Substitutions in a nanobody directed at a putative metal-binding protein

The target is a putative metal-binding protein from Novispirillum itersonii.

Target sequence: MTTEIIVCETCRHPDGTREKDGRTGGDALTETLRDAVASEDGIVIRTMKCLMACDRNCTAHVRAPGKMAYTLGRLSAEDESAGALLEYVRAYQKSETGVVPFRDWPQGVKGKFVSRAPAIGYDG

Starting nanobody, numbered sequentially rather than by an antibody scheme: QVQLQESGGGLVQPGGSLRLSCAASGSTFGIEYMGWYRQAPGKQRELVAAITRFGDIDYADSVKGRFTISRDNAKNTVYLQMNSLKPEDTAVYYCTAGDYLRGKPYWGQGTQVTVSS

All structures and binding effects described here are computed predictions, and none has been measured.

The first mutant changes binder Glu32 to Gln and Tyr100 to Thr. Glu32, in CDR1, lies against target Trp105 and hydrogen-bonds to the backbone of target Gly111, Lys112 and Phe113. Tyr100, in CDR3, rests on target Arg56 and makes a backbone hydrogen bond to target Arg74. Together the substitutions lower predicted affinity, and the starting nanobody remains the working design. No reliable bound structure emerges, so neither substitution can be singled out.

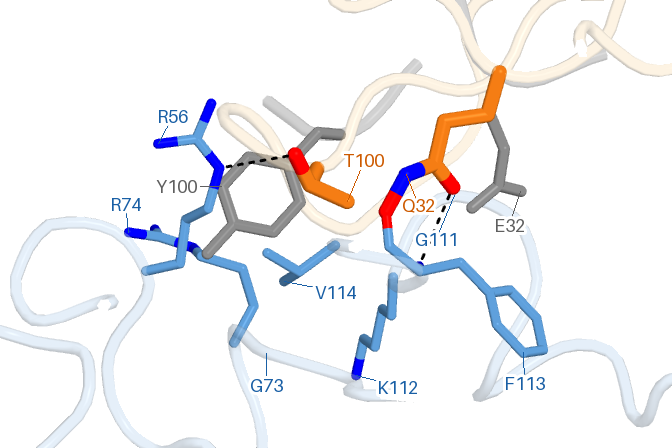
Tyr100 to Thr and Glu32 to Gln near target Arg56, Arg74 and Gly111 through Val114, with old side chains gray, new ones orange and target residues blue. Here and below, any dashes link polar atoms that lie close in one sampled model; only those that persist from model to model count as bonds in the text.

The next mutant combines Phe54 to Trp, in CDR2, with Tyr100 to Asn. Phe54 contacts target Tyr70, Phe113, Ser115 and Arg116, while Tyr100 meets target Arg56 and Arg74. Engineered into the working design, the pair greatly tightens predicted binding and is carried forward. Trp54 lies against target Trp105, Phe113 and Arg116, whereas Asn100 only grazes the target. The larger indole may suit this aromatic patch, although the two contributions cannot be separated.

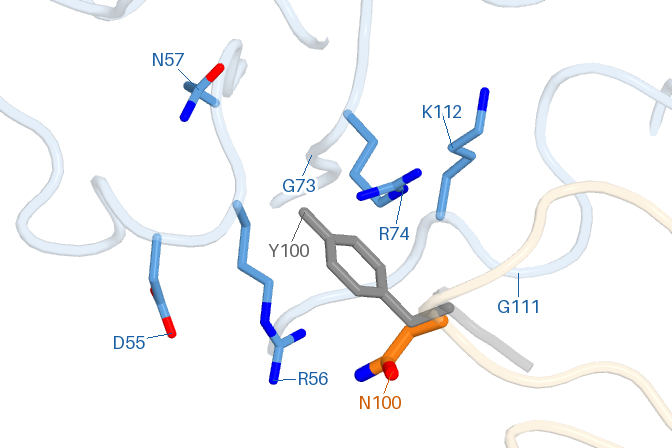
Tyr100 to Asn beside target Arg56, Arg74 and Gly111.

Binder Tyr33 to Met, in CDR1, is paired with Asp56 to Ile, in CDR2. Tyr33 sits against target Phe102 and Lys110, and Asp56 lightly contacts target Tyr70 and Val99. These substitutions sharply reduce predicted affinity. The mutant cannot be placed with confidence, but loss of a ring beside target Phe102 is a possible cause.

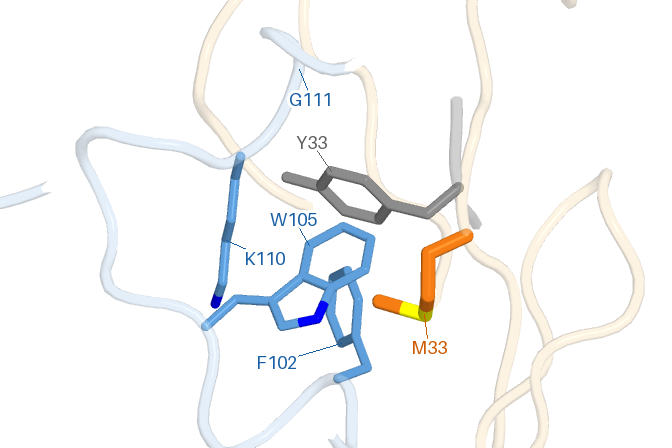
Tyr33 to Met beside target Phe102, Trp105 and Lys110.

Glu32 to Val alone replaces the carboxylate that engages the target backbone from Gly111 to Phe113. Predicted binding suffers. Val32 retains only contact with target Gly111. Binder Tyr33 and Asn100 gain contacts, including a hydrogen bond from Asn100 to target Arg56, but these apparently cannot offset the lost hydrogen bonds and packing.

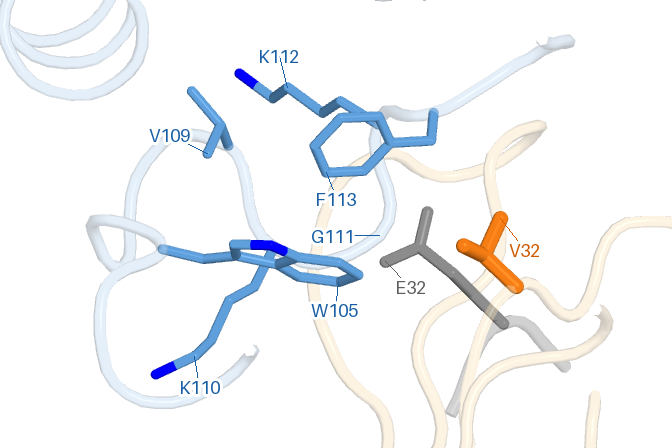
Glu32 to Val beside target Trp105, Gly111, Lys112 and Phe113.

Tyr33 to His puts a smaller ring at the position facing target Phe102 and Lys110. For predicted binding the substitution is beneficial, and it joins the working design. His33 keeps both contacts. Elsewhere, binder Asn100 gains hydrogen bonds to target Arg56 and the backbone of target Phe113, and binder Leu101 settles against that arginine. The compact ring may preserve packing while letting CDR3 seat more closely.

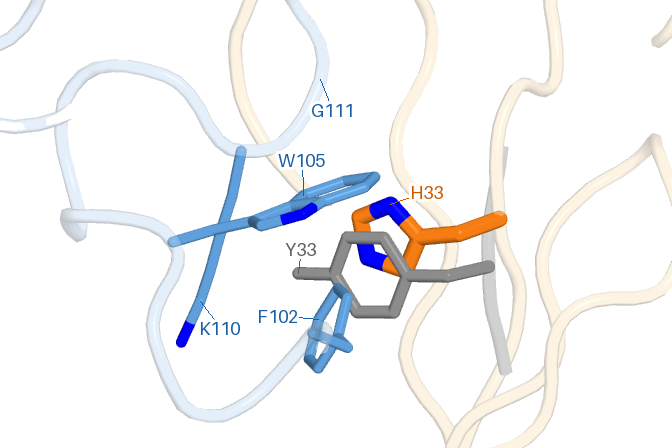
Tyr33 to His beside target Phe102, Trp105 and Lys110.

Phe29 to Leu, in CDR1, accompanies Gly103 to Val, in CDR3. Phe29 brushes target Arg56, and Gly103 skims target Arg74 and Lys110 through Lys112. The effect is a large drop in predicted affinity. Leu29 makes no consistent contact, Val103 grazes only target Arg74, and binder Tyr59 loses its backbone hydrogen bond to target Arg103. Valine may distort a loop shape that glycine allows, though the pairing leaves this uncertain.

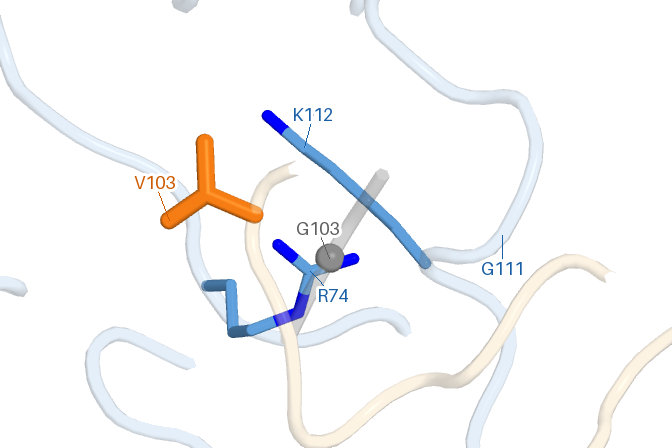
Gly103 to Val beside target Arg74, Gly111 and Lys112.

Gly98 to Leu and Asn100 to Ser both fall in CDR3. Gly98 just reaches target Gly111, while Asn100 now hydrogen-bonds to target Arg56, Gly111 and Phe113 and rests on target Val114. Built into the working design, they greatly loosen predicted binding. No dependable pose is found. Leucine may crowd the loop, or serine may be too short to replace the amide.

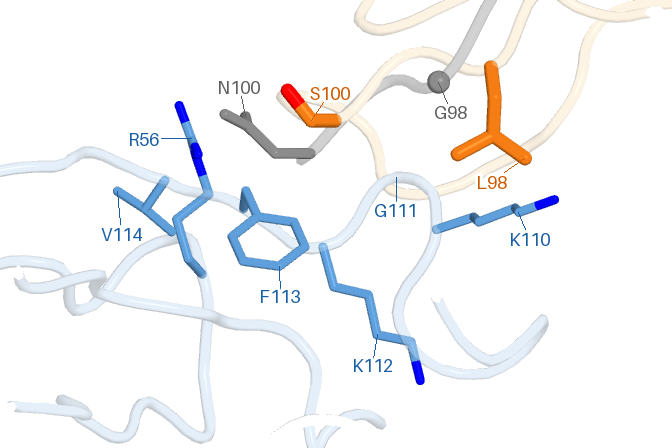
Asn100 to Ser and Gly98 to Leu near target Arg56 and Lys110 through Val114.

Glu32 to Leu is combined with Leu101 to Ile. Glu32 bonds to the backbone of target Gly111 and Phe113. Leu101, in CDR3, lies on target Arg56 and makes a backbone hydrogen bond to target Arg74. The substitutions strongly reduce predicted affinity. The bound geometry is uncertain, but a leucine side chain cannot accept hydrogen bonds, which probably contributes.

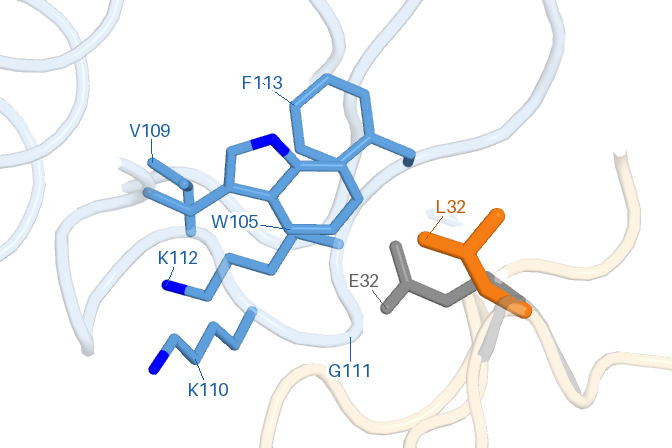
Glu32 to Leu beside target Trp105, Gly111 and Phe113.

Glu32 to Val recurs, now with His33 present, at the position contacting target Trp105, Gly111 and Phe113. Predicted binding suffers severely, and no convincing complex is obtained. Losses in both backgrounds suggest that this stretch of target backbone needs the reach and polarity of glutamate.

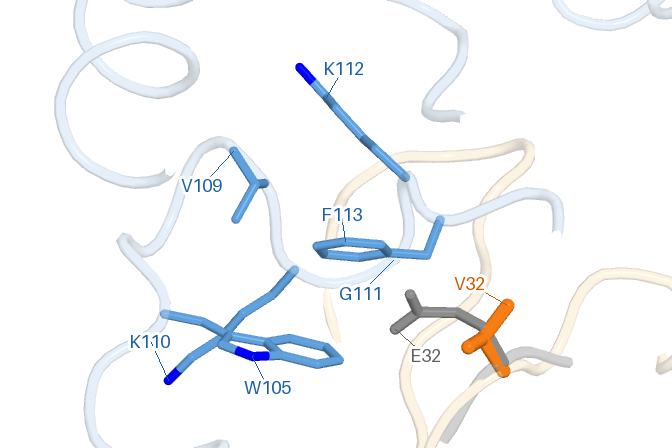
Glu32 to Val near target Trp105 and Val109 through Phe113.

Binder Arg102 to Tyr and Gly103 to Asp alter adjacent CDR3 residues. Both lightly touch target Arg74, and the glycine also skims target Lys110 through Lys112. For predicted binding the pair is highly detrimental. With no trustworthy pose, contacts do not explain the result, although lost glycine flexibility is again a candidate.

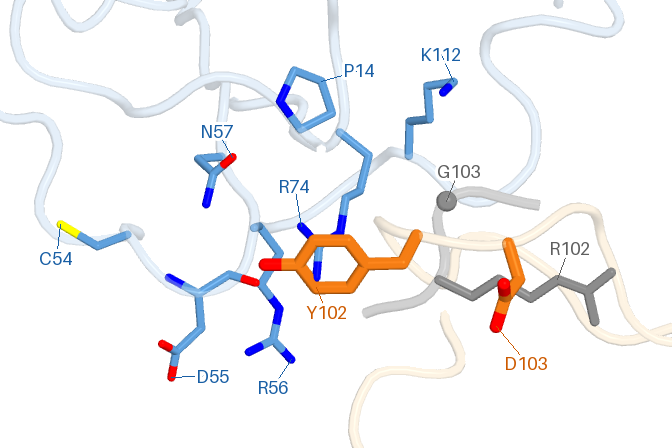
Gly103 to Asp and Arg102 to Tyr, laid onto the earlier design's pose, near target Asp55, Arg56, Arg74 and Lys112.

Thr52 to Pro, in CDR2, comes with Asp99 to Tyr, in CDR3. Thr52 rests on target Trp105, and Asp99 grazes target Gly111. This combination lowers predicted affinity substantially. The binding mode is unresolved. Proline could strain CDR2, or tyrosine could be too bulky for its site.

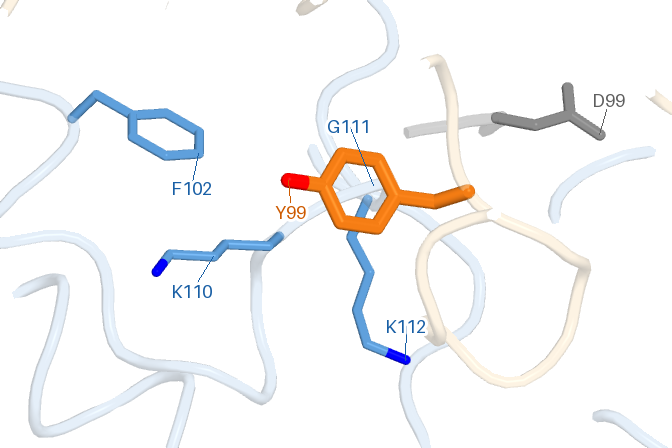
Asp99 to Tyr, laid onto the earlier design's pose, near target Phe102, Lys110 and Gly111.

Tyr59 to Glu, in CDR2, is paired with Asn100 to Thr. The Tyr59 backbone bonds to target Arg103, and Asn100 links target Arg56 with the target backbone at Gly111 and Phe113. Introduced into the working design, the pair loosens predicted binding. Glu59 scarcely reaches target Arg103. Thr100 keeps the bond to target Arg56 and leans on target Phe113, but loses both backbone bonds. Either loss could account for the decline.

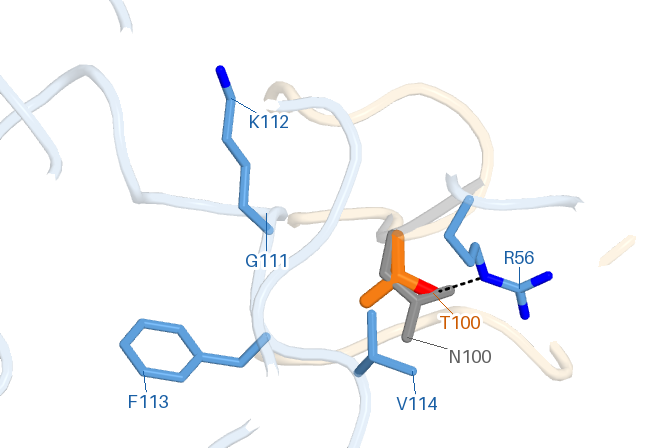
Asn100 to Thr beside target Arg56, Gly111, Phe113 and Val114.

Gly103 to Thr adds a branched side chain where CDR3 skims target Arg74 and Lys110 through Lys112. The substitution greatly reduces predicted affinity. Thr103 brushes only target Arg74, and binder Leu101 loses its backbone hydrogen bond to that residue. This single change suggests that the loop depends on the small size or backbone freedom of glycine.

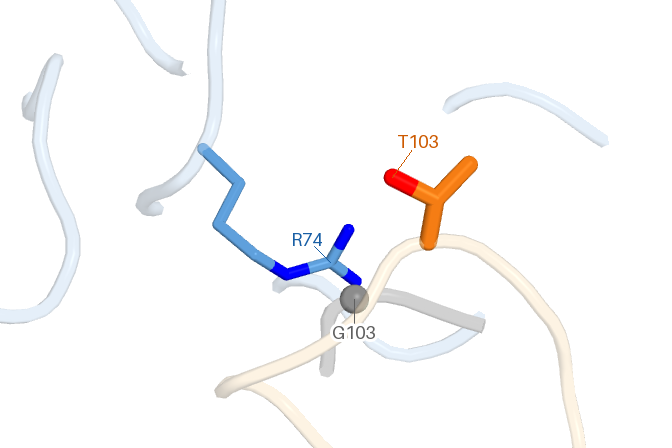
Gly103 to Thr beside target Arg74, with the old binder laid onto the new pose.

Asp99 to Asn neutralizes a binder residue that makes only glancing contact with target Gly111. Predicted binding suffers. Asn99 makes the same faint contact, and binder Asn100 gains packing against target Lys112, so contacts do not explain the loss. The negative charge may complement the basic target surface from a distance.

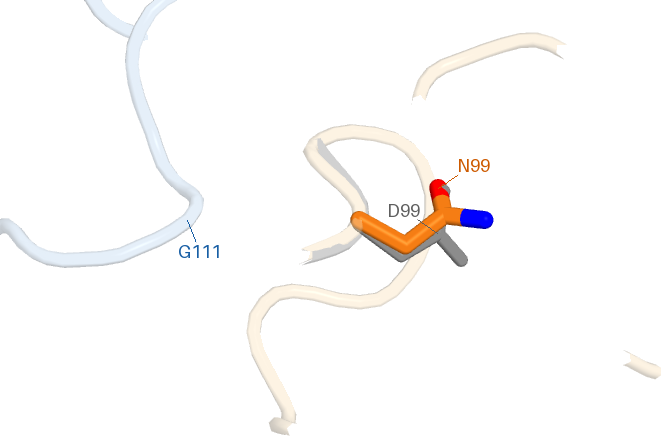
Asp99 to Asn beside target Gly111.

Asn100 to Asp and Leu101 to Gln change two binder residues that meet target Arg56. Asn100 also bonds to target Gly111 and Phe113, and Leu101 to target Arg74. For predicted binding they are strongly detrimental. Asp100 forms a salt bridge with target Arg56 and a backbone bond to target Arg74 but loses the bonds to the target backbone, while Gln101 hardly engages. The new charge pair apparently cannot repay the lost hydrogen bonds and packing.

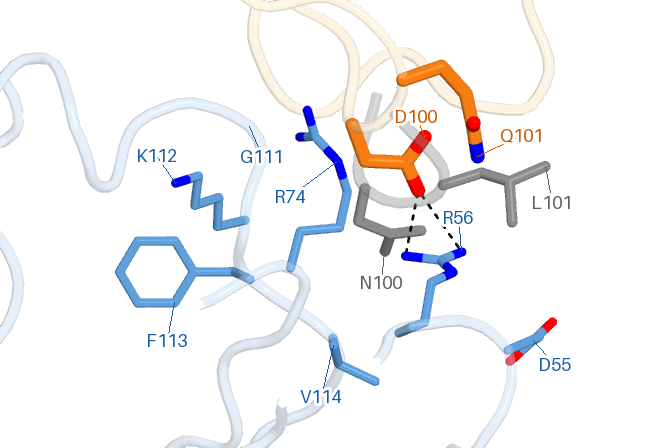
Asn100 to Asp and Leu101 to Gln near target Arg56, Arg74, Gly111 and Phe113.

Tyr59 to Trp is combined with Gly103 to Ser. Tyr59 bonds through its backbone to target Arg103, and the glycine grazes target Arg74 and Lys110 through Lys112. The result is much lower predicted affinity. Trp59 keeps its bond, but Ser103 brushes only target Arg74. Binder Thr52 and Asp56 gain contact with target Phe102, while framework Leu47 loses target Phe102 and Arg103. The binder seems to shift, consistent with a need for glycine, although Trp59 may contribute.

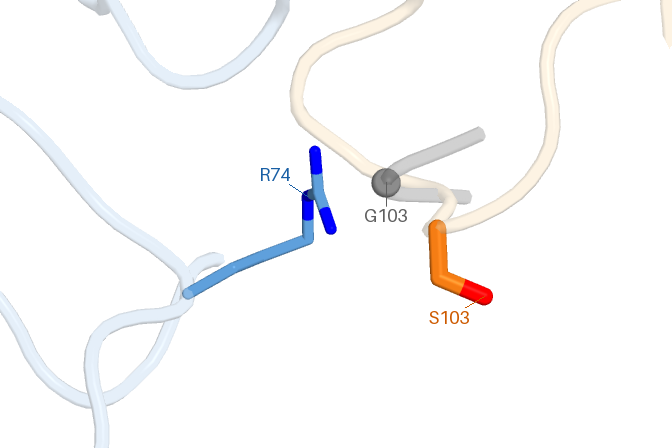
Gly103 to Ser beside target Arg74, with the old binder laid onto the new pose.

Leu101 to Arg and Pro105 to Asn both lie in CDR3. Leu101 contacts target Arg56 and Arg74, and Pro105 just reaches target Gln107 and Lys110. Engineered into the working design, they tighten predicted binding and are retained. Arg101 preserves the packing against target Arg56, despite their like charges, and the backbone bond to target Arg74. Asn105 rests on target Lys110 and hydrogen-bonds to its backbone. That bond plausibly helps, but neither substitution is tested alone.

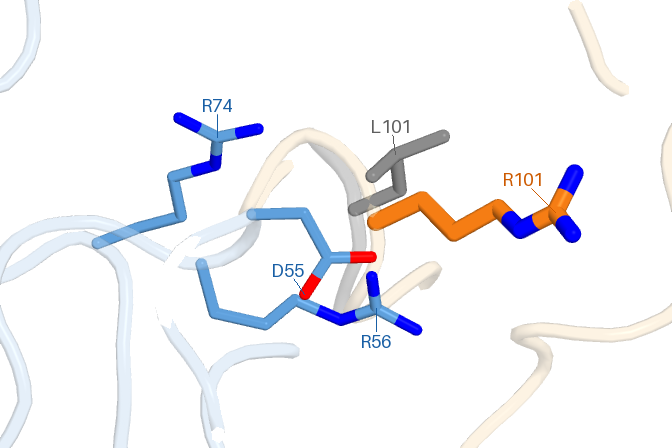
Leu101 to Arg beside target Asp55, Arg56 and Arg74.

The best design overall carries Tyr33 to His, Phe54 to Trp, Tyr100 to Asn, Leu101 to Arg and Pro105 to Asn. It is predicted to bind far better than the starting nanobody, with a confidently modelled interface.

Final sequence: QVQLQESGGGLVQPGGSLRLSCAASGSTFGIEHMGWYRQAPGKQRELVAAITRWGDIDYADSVKGRFTISRDNAKNTVYLQMNSLKPEDTAVYYCTAGDNRRGKNYWGQGTQVTVSS

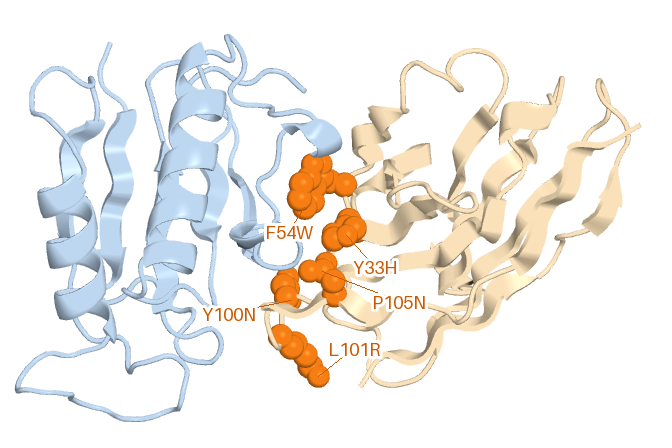
The whole final complex, with the target pale blue, the binder pale orange and side chains that differ from the start as orange spheres.

The predictions favor a binder that hydrogen-bonds to the target backbone from Lys110 to Phe113, using glutamate at binder position 32 and asparagine at 100 and 105. They also favor rings against the target's aromatic residues: compact His33 beside target Phe102, and Trp54 beside target Trp105 and Phe113. Binder position 101 accommodates leucine or arginine along target Arg56. Support for positions 54, 100, 101 and 105 comes only from paired substitutions. The unvaried binder residues Leu47 and Ala50 cover target Phe102, while Asp58 and Asp61 form salt bridges with target Arg103.

The predictions disfavor hydrophobic replacements for binder Glu32, removal of the Asp99 charge, and side chains at Gly103, where every mutant tried fares far worse despite the glycine's slight contact. They also give no support to adding acidic residues simply because the target surface is basic, particularly at the expense of hydrogen bonds to its backbone.